Side-chain edits in a nanobody designed against an HMA domain-containing protein

The target is an HMA domain-containing protein from Bacillota, possibly a single domain of it: MQKITLKIDGMACGMCESHINDVIRKTFPVKKVTSSHSKGETVILAEQVPDEQKLRDVIGETGYRVLSFEAGPYEKKGWFGRGRR

The starting binder is a nanobody (VHH): QVQLVETGGGLVQPGGSLRLSCTASGFYFYIFQMNWVRQAPGKGLEWLSGIDGFDGATYYADSVKGRFTISRDNAKNTLYLQMNSLQPDDTAVYFCAKPERTVPHPVRDPSAMAYWGQGTQVTVSS

Predicted starting complex, target first:
Amino acid sequence: MQKITLKIDGMACGMCESHINDVIRKTFPVKKVTSSHSKGETVILAEQVPDEQKLRDVIGETGYRVLSFEAGPYEKKGWFGRGRR
Amino acid sequence: QVQLVETGGGLVQPGGSLRLSCTASGFYFYIFQMNWVRQAPGKGLEWLSGIDGFDGATYYADSVKGRFTISRDNAKNTLYLQMNSLQPDDTAVYFCAKPERTVPHPVRDPSAMAYWGQGTQVTVSS
């Protein structure tokens, strides 16, 4: 399970959140996608990291702009690493 | 470059049927509402039908509801219009069209279309 975090410019309202989520769901096989216009942020959970350029391109068709793309393994909080040396 | 190319126009008798196709390239077809618009001789543009990219929801002008069926094949980047029960006043140039951007609401107005095909002639005459 991979977690992808996007920073997005131009997301101003709840309708923008749903619109971005719909474009992502239609383009990639994702487990979950959530967008927050107050944070300017979209979080994707997927088995495989989506192609970054295609993701930027399809979000660009909404008129919004991806400012950053970060991806990494998804880990549930609280059980990992605290007791290690 | 966005390209839209209509085919399937021709001459049909009143009451006849015709199927139009529009082949699309140069954009992510599957996320856009795609639309059919016509222009009859000496008249303005009339939006006929649209099909959403997300859920495949379809929209029709009252003038064609029940007679025309819009569909799409995203694997072939192709939009279709099945036209049944054609009458002489359906004679027009038929255009495939798309808006500039994806939007969260249906588009039903020819003025909102940014990219157009060259059109295909449909003539309904005995």
């Amino acid at each position: 399970m991979q977690k992808i975090t996007l920073k997005i410019d131009g997301m101003a309202c709840g309708m923008c959140e749903s619109h971005i989520n719909d474009v992502i769901r239609k383009t990639f096989p994702v487990k979950k996608v959530t967008s927050s216009h107050s944070k300017g942020e979209t979080v994707i959970l997927a088995e495989q990291v989506p192609d970054e350029q295609k993701l930027r391109d399809v979000i660009g068709e909404t008129g919004y702009r991806v400012l950053s793309f970060e991806a990494g393994p998804y880990e549930k909080k609280g059980w990992f690493g605290r007791g290690r040396r | 470059q966005v390209q839209l190319v209509e085919t399937g126009g021709g001459l049909v008798q009143p009451g006849g049927s015709l199927r139009l196709s529009c082949t699309a390239s140069g954009f992510y077809f599957y996320i856009f509402q795609m639309n059919w618009v016509r222009q009859a001789p000496g008249k303005g543009l009339e939006w006929l039908s649209g099909i959403d990219g997300f859920d495949g929801a379809t929209y029709y002008a009252d003038s064609v509801k029940g007679r025309f069926t819009i569909s799409r094949d995203n694997a072939k980047n192709t939009l279709y219009l099945q036209m049944n029960s054609l009458q002489p006043d359906d004679t027009a140039v038929y255009f495939c069209a798309k808006p500039e951007r994806t939007v969260p609401h249906p588009v039903r107005d020819p003025s909102a279309m940014a990219y157009w095909g060259q059109g295909t002639q449909v003539t309904v005459s005995s």

The site is largely helical. The binder's first complementarity-determining region, CDR1, lies across target Lys26, Thr27, Lys54, Asp57, Val58 and Glu61. CDR2 meets target Asp22, Val23 and Lys26, while CDR3 reaches target Met15, His19, Gly60 and Glu61. Numbering runs sequentially along each chain and follows no antibody scheme.

All structures and binding effects described here are computed, and would need experiments to confirm them. Each design edits the binder and is compared with the baseline, the best sequence up to that point.

The first design makes the CDR1 edit Tyr30Phe. The tyrosine rests against target Lys26 and Thr27 and forms a hydrogen bond with Thr27. The edit is predicted to weaken binding, and the starting sequence remains the baseline. The variant cannot be placed reliably on the target, but since phenylalanine lacks only the hydroxyl, loss of that hydrogen bond is the likely cause.

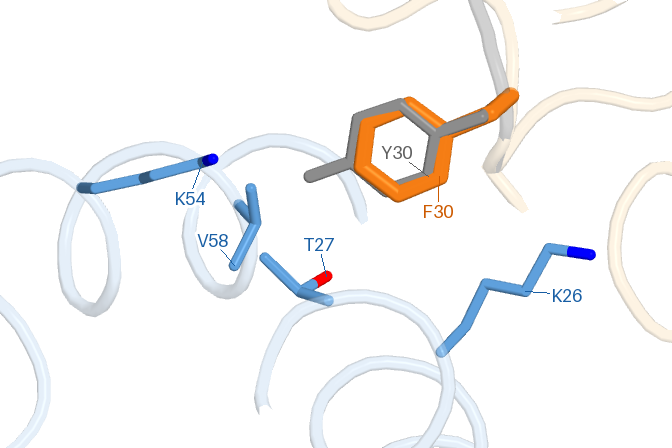
Tyr30Phe is shown with the old side chain in gray, the new one in orange, and target Lys26, Thr27, Lys54 and Val58 in blue. Throughout, dashed lines are the polar contacts of just the one model drawn; some don't hold up in repeat predictions, and the text doesn't count them.

Ile31Tyr changes the neighboring CDR1 residue, which touches target Glu61. This design comes out behind in the prediction and is set aside. Its binding geometry is uncertain, so no new contacts can be assigned. A long aromatic side chain with a polar tip may fit poorly in the space that isoleucine occupies.

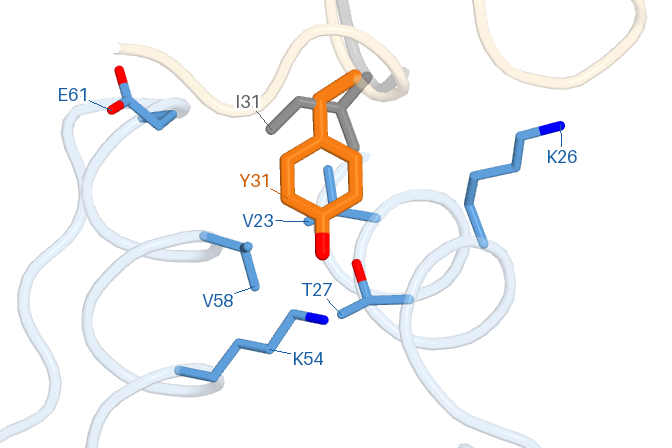
Ile31Tyr is laid onto the baseline pose beside target Val23, Lys26, Thr27, Lys54, Val58 and Glu61.

Ile31Leu replaces the same isoleucine, next to target Glu61, with its isomer. The edit is predicted to boost binding, and this design becomes the baseline. Leu31 nestles against target Val23, Lys26 and Val58, while binder Tyr28 trades its contact with target Lys54 for one with Glu61. Leucine branches one carbon farther from the backbone, which probably lets its methyl groups reach the nonpolar patch formed by the valines.

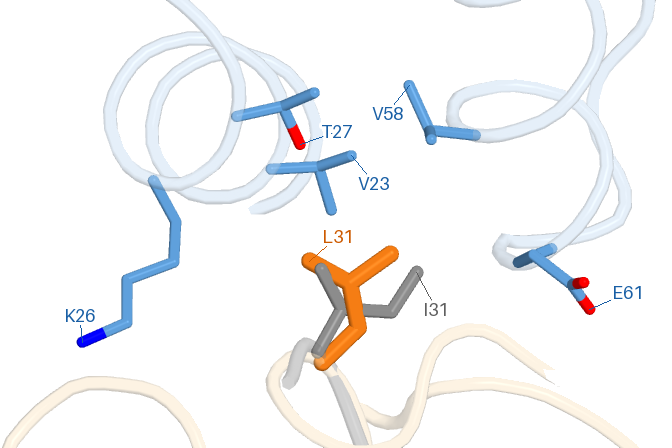
Ile31Leu appears with target Val23, Lys26, Thr27, Val58 and Glu61.

Leu31Trp puts a double ring where leucine meets target Val23, Lys26 and Val58. The result is a far poorer predicted binder, so leucine stays. No dependable arrangement of the complex emerges. Tryptophan is also hydrophobic, which suggests that the difficulty lies in its size and rigid shape.

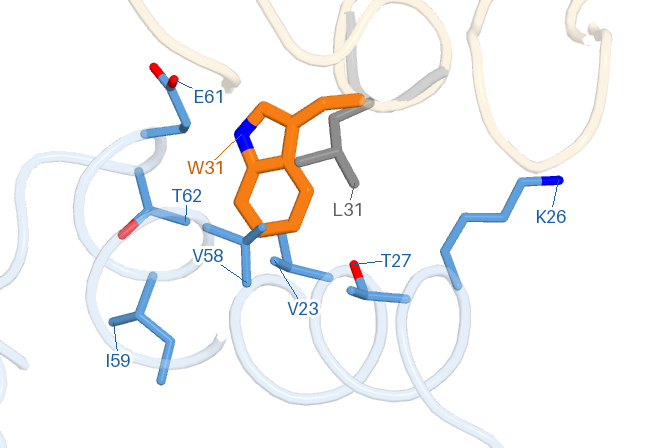
Leu31Trp is laid onto the baseline pose among target Val23, Lys26, Thr27, Val58, Ile59, Glu61 and Thr62.

Tyr30Thr shortens the CDR1 residue that lies along target Lys26 and hydrogen bonds to Thr27. It is predicted to diminish binding sharply and is not kept. The model leaves the variant's placement unresolved. Threonine has a hydroxyl, but probably holds it too near the backbone to replace tyrosine's, and it also gives up the ring's packing surface. That would explain why it fares worse than phenylalanine did.

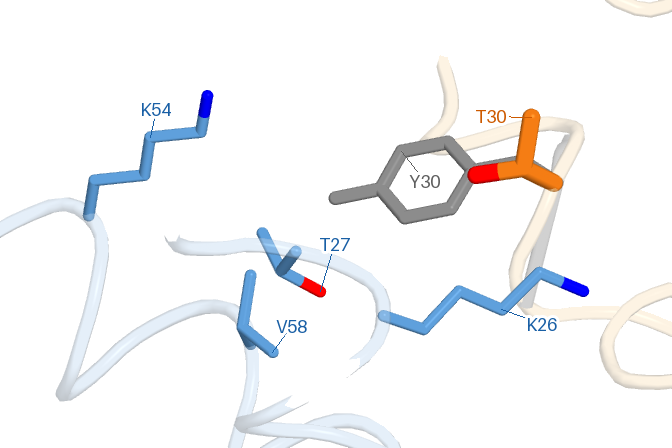
Tyr30Thr is drawn with target Lys26, Thr27, Lys54 and Val58.

In CDR2, Phe54Leu replaces a residue that covers target His19, Asp22, Val23 and Lys26 and makes a backbone hydrogen bond to Lys26. This design comes out ahead in the prediction, making Ile31Leu + Phe54Leu the baseline. Leu54 still touches target Asp22, Val23 and Lys26, without the His19 contact or the hydrogen bond, and binder Leu31 gains contact with target Glu61. Leucine may fit the helix surface more comfortably than a flat ring, even though it covers less of it.

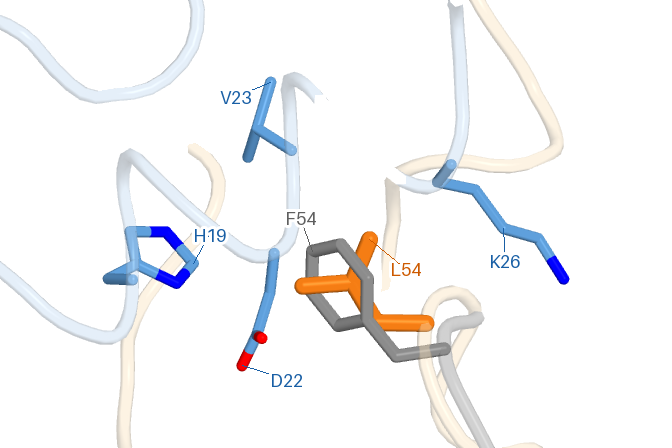
Phe54Leu is shown against target His19, Asp22, Val23 and Lys26.

His105Met alters a CDR3 residue that leans on target Met15. Predicted binding is about the same, and the baseline keeps histidine. The new methionine also lies against target Met15, so a flexible nonpolar chain seems to offer no advantage over the polar ring here.

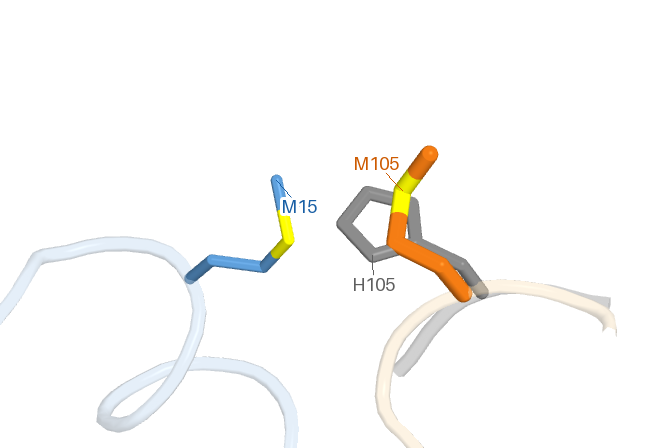
His105Met appears beside target Met15.

Pro104Met edits the preceding CDR3 residue, which in this baseline contacts target His19. The variant is a poorer predicted binder and is dropped. Met104 spreads over target Met15, Cys16 and His19, while binder Leu31 loses touch with target Glu61. Proline restricts the backbone, and losing that restraint may cost the loop more than the wider contact returns.

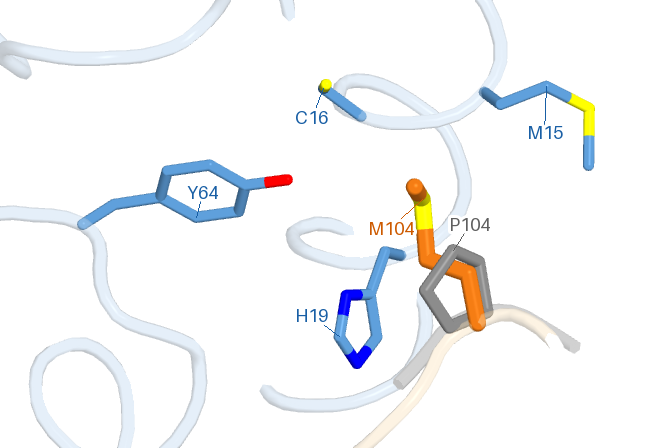
Pro104Met is drawn with target Met15, Cys16, His19 and Tyr64.

Val103Ile adds a carbon to a CDR3 side chain that only grazes target His19. The prediction is essentially unchanged, so valine is retained. Isoleucine makes the same glancing contact, which suggests that the extra carbon finds little target surface to bury.

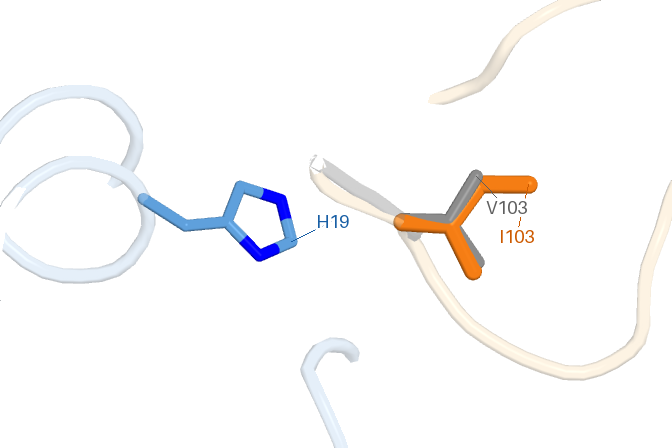
Val103Ile is shown near target His19.

Thr102Val exchanges a hydroxyl for a methyl group in CDR3. The threonine hydrogen bonds to target His19 and to the backbone of Glu61, rests against Glu61, and also joins it by a backbone-to-backbone hydrogen bond. The edit is predicted to strengthen binding, and the baseline becomes Ile31Leu + Phe54Leu + Thr102Val. Val102 keeps the backbone pairing, bonds to target His19 through its own backbone, and presses against target Glu61 and Thr62, although binder Leu31 loses its Glu61 contact. A buried hydroxyl must give up its bonds to water, so a nonpolar group of similar shape may be cheaper to bury while the backbone supplies the hydrogen bonds.

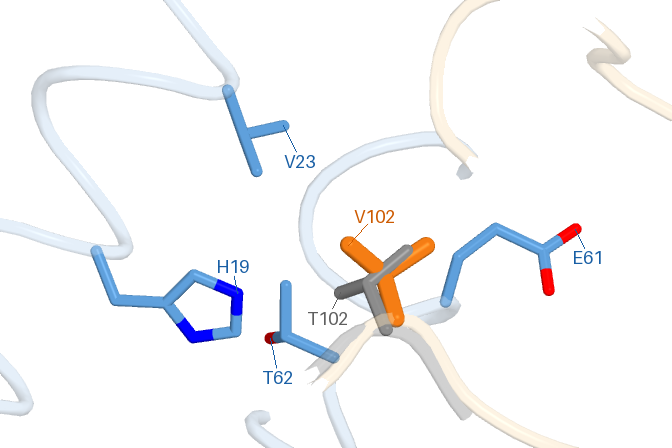
Thr102Val appears with target His19, Val23, Glu61 and Thr62.

Leu31Arg brings a positive charge to the CDR1 position that contacts target Val23, Lys26 and Val58. The design falls far behind in the prediction and is discarded. Its position on the target is too uncertain to give contacts. Although target Glu61 is nearby, arginine would probably have to fit a long, charged side chain against the valines and beside the like charge of Lys26.

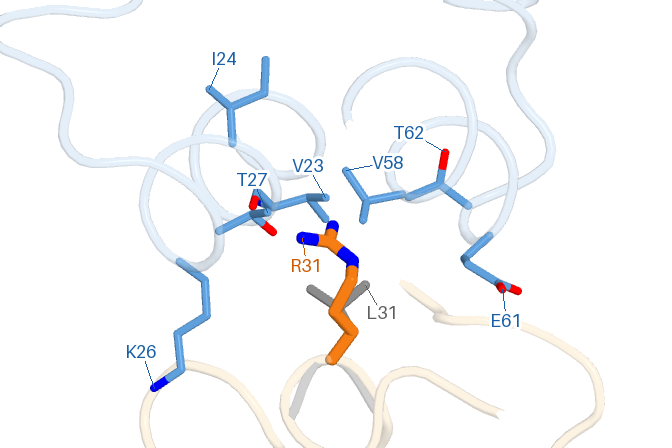
Leu31Arg is laid onto the baseline pose among target Val23, Ile24, Lys26, Thr27, Val58, Glu61 and Thr62.

His105Phe changes the CDR3 histidine, which now just brushes target Met15. The design comes out roughly level in the prediction, and histidine stays. Phenylalanine makes no consistent contact with the target. Together with the methionine result, this suggests that binder position 105 lies at the rim and contributes little.

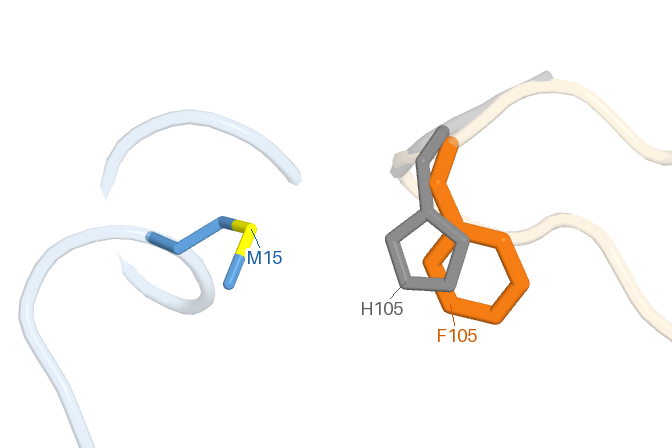
His105Phe is drawn with target Met15.

Arg101Ala trims a CDR3 residue that lies against Gly63, in a loop of the target. The edit is predicted to diminish binding, so arginine remains. Alanine makes only a faint contact with target Glu61. The long side chain probably supplies useful packing, and its charge may complement that glutamate, but this edit cannot separate the two effects.

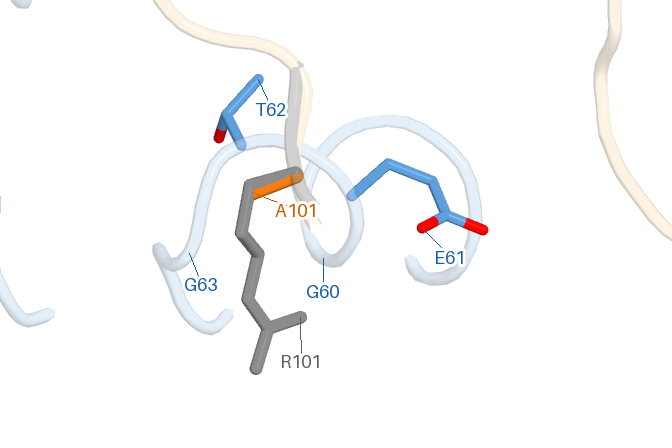
Arg101Ala is shown beside target Gly60, Glu61, Thr62 and Gly63.

Leu54Ser places a small polar residue where the CDR2 leucine meets target Asp22, Val23 and Lys26. This is a much poorer predicted binder, and the baseline stands. Serine scarcely reaches target Lys26. It likely leaves uncovered the nonpolar surface offered by target Val23 and the hydrocarbon stem of the lysine.

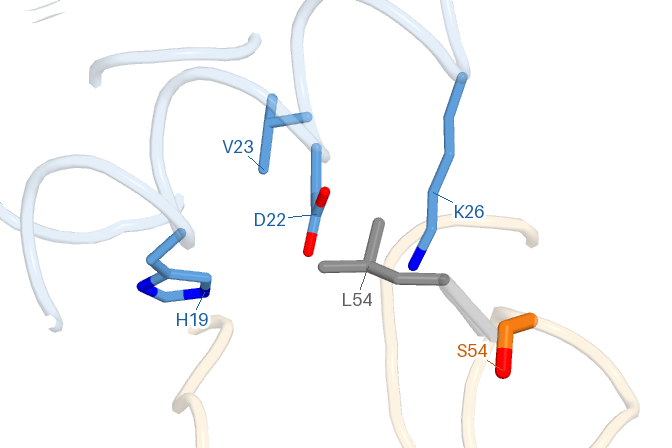
Leu54Ser appears with target His19, Asp22, Val23 and Lys26.

Tyr28Phe removes the hydroxyl from a CDR1 residue that hydrogen bonds to target Asp57 and lies across Asp57, Val58 and Glu61. Predicted binding hardly changes, and tyrosine is kept. Phenylalanine covers the same residues without the hydrogen bond. The ring appears to do most of the work here, whereas the same edit at binder position 30 carries a penalty.

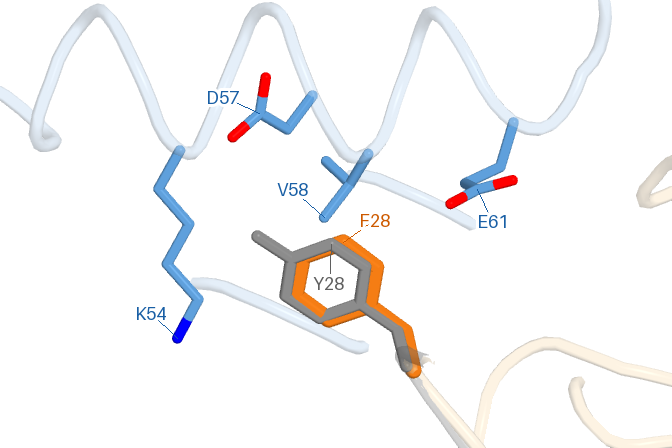
Tyr28Phe is drawn against target Lys54, Asp57, Val58 and Glu61.

Leu54Phe returns the starting residue to CDR2, where leucine touches target Asp22, Val23 and Lys26. It is predicted to weaken binding greatly, so leucine is retained. Phenylalanine touches the same residues, and the contacts alone do not explain the loss. The direction agrees with the earlier comparison of this pair, although the gap is larger now that the binder carries Val102.

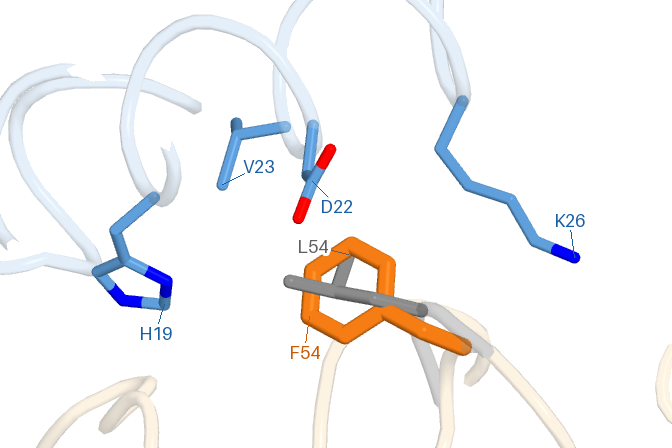
Leu54Phe is shown with target His19, Asp22, Val23 and Lys26.

Val102Lys replaces the CDR3 valine that sits against target Glu61 and Thr62 and bonds through its backbone to His19 and Glu61. The prediction puts this design far behind, and it is not carried forward. Lysine keeps the backbone pairing with target Glu61 and touches His19 and Thr62, but loses the His19 hydrogen bond and the packing against Glu61. Binder Leu54 also parts from target Val23, while binder Leu31 regains target Glu61. A long, charged chain probably fits this spot poorly and shifts the neighboring loops.

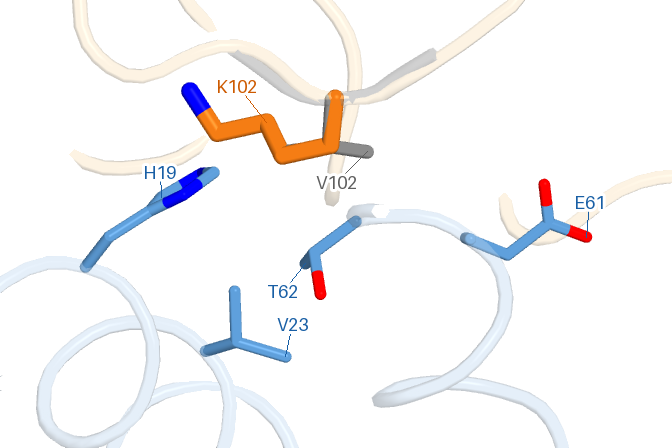
Val102Lys appears among target His19, Val23, Glu61 and Thr62.

Tyr28Leu substitutes a branched side chain for the CDR1 tyrosine that spans target Asp57, Val58 and Glu61 and hydrogen bonds to Asp57. The edit is predicted to diminish binding severely, and tyrosine stays. No trustworthy bound structure results. Since phenylalanine is tolerated here, the likely loss is the broad, flat face of the ring.

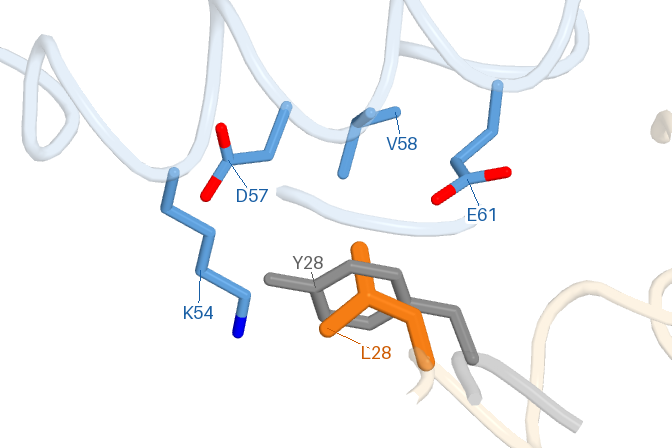
Tyr28Leu is drawn with target Lys54, Asp57, Val58 and Glu61.

Pro104Val changes the CDR3 proline, now in contact with target Met15 and His19. This design comes out behind in the prediction, leaving the baseline as it is. Valine meets the same residues, so the contacts offer no explanation. As with methionine, the cost may come from releasing proline's constraint on the loop.

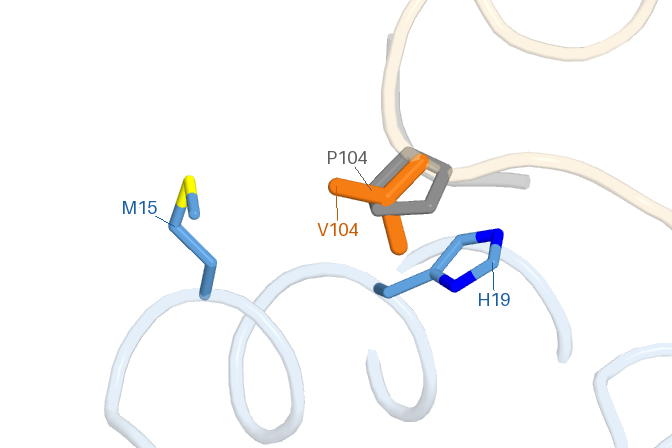
Pro104Val is shown beside target Met15 and His19.

The best design overall is Ile31Leu + Phe54Leu + Thr102Val, a far better predicted binder than the start, with a confidently modelled interface. Its sequence is: QVQLVETGGGLVQPGGSLRLSCTASGFYFYLFQMNWVRQAPGKGLEWLSGIDGLDGATYYADSVKGRFTISRDNAKNTLYLQMNSLQPDDTAVYFCAKPERVVPHPVRDPSAMAYWGQGTQVTVSS

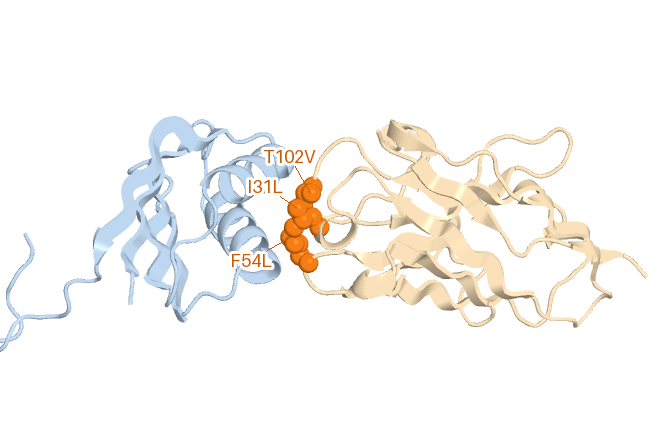
The whole final complex shows the target in pale blue and the binder in pale orange, with the edited side chains Leu31, Leu54 and Val102 as orange spheres.

For this target, the predictions favor compact aliphatic side chains on the helical face: binder Leu31 against target Val23, Lys26 and Val58, binder Leu54 against target Asp22, Val23 and Lys26, and binder Val102 against target Glu61 and Thr62, with backbone hydrogen bonds to His19 and Glu61. Around these, they favor an aromatic ring at binder position 28, with or without a hydroxyl, and tyrosine at 30, where the bond to target Thr27 appears to matter. In CDR3 they favor keeping Arg101 and Pro104, while positions 103 and 105 are indifferent to the edits tried.

The predictions disfavor aromatic bulk at binder positions 31 and 54, long positively charged side chains at 31 and 102, small replacements at 54 and 101, and loss of the ring at 28 or 30. They favor side chains whose size and shape suit the local surface, even where an alternative touches more of the target or offers another hydrogen bond.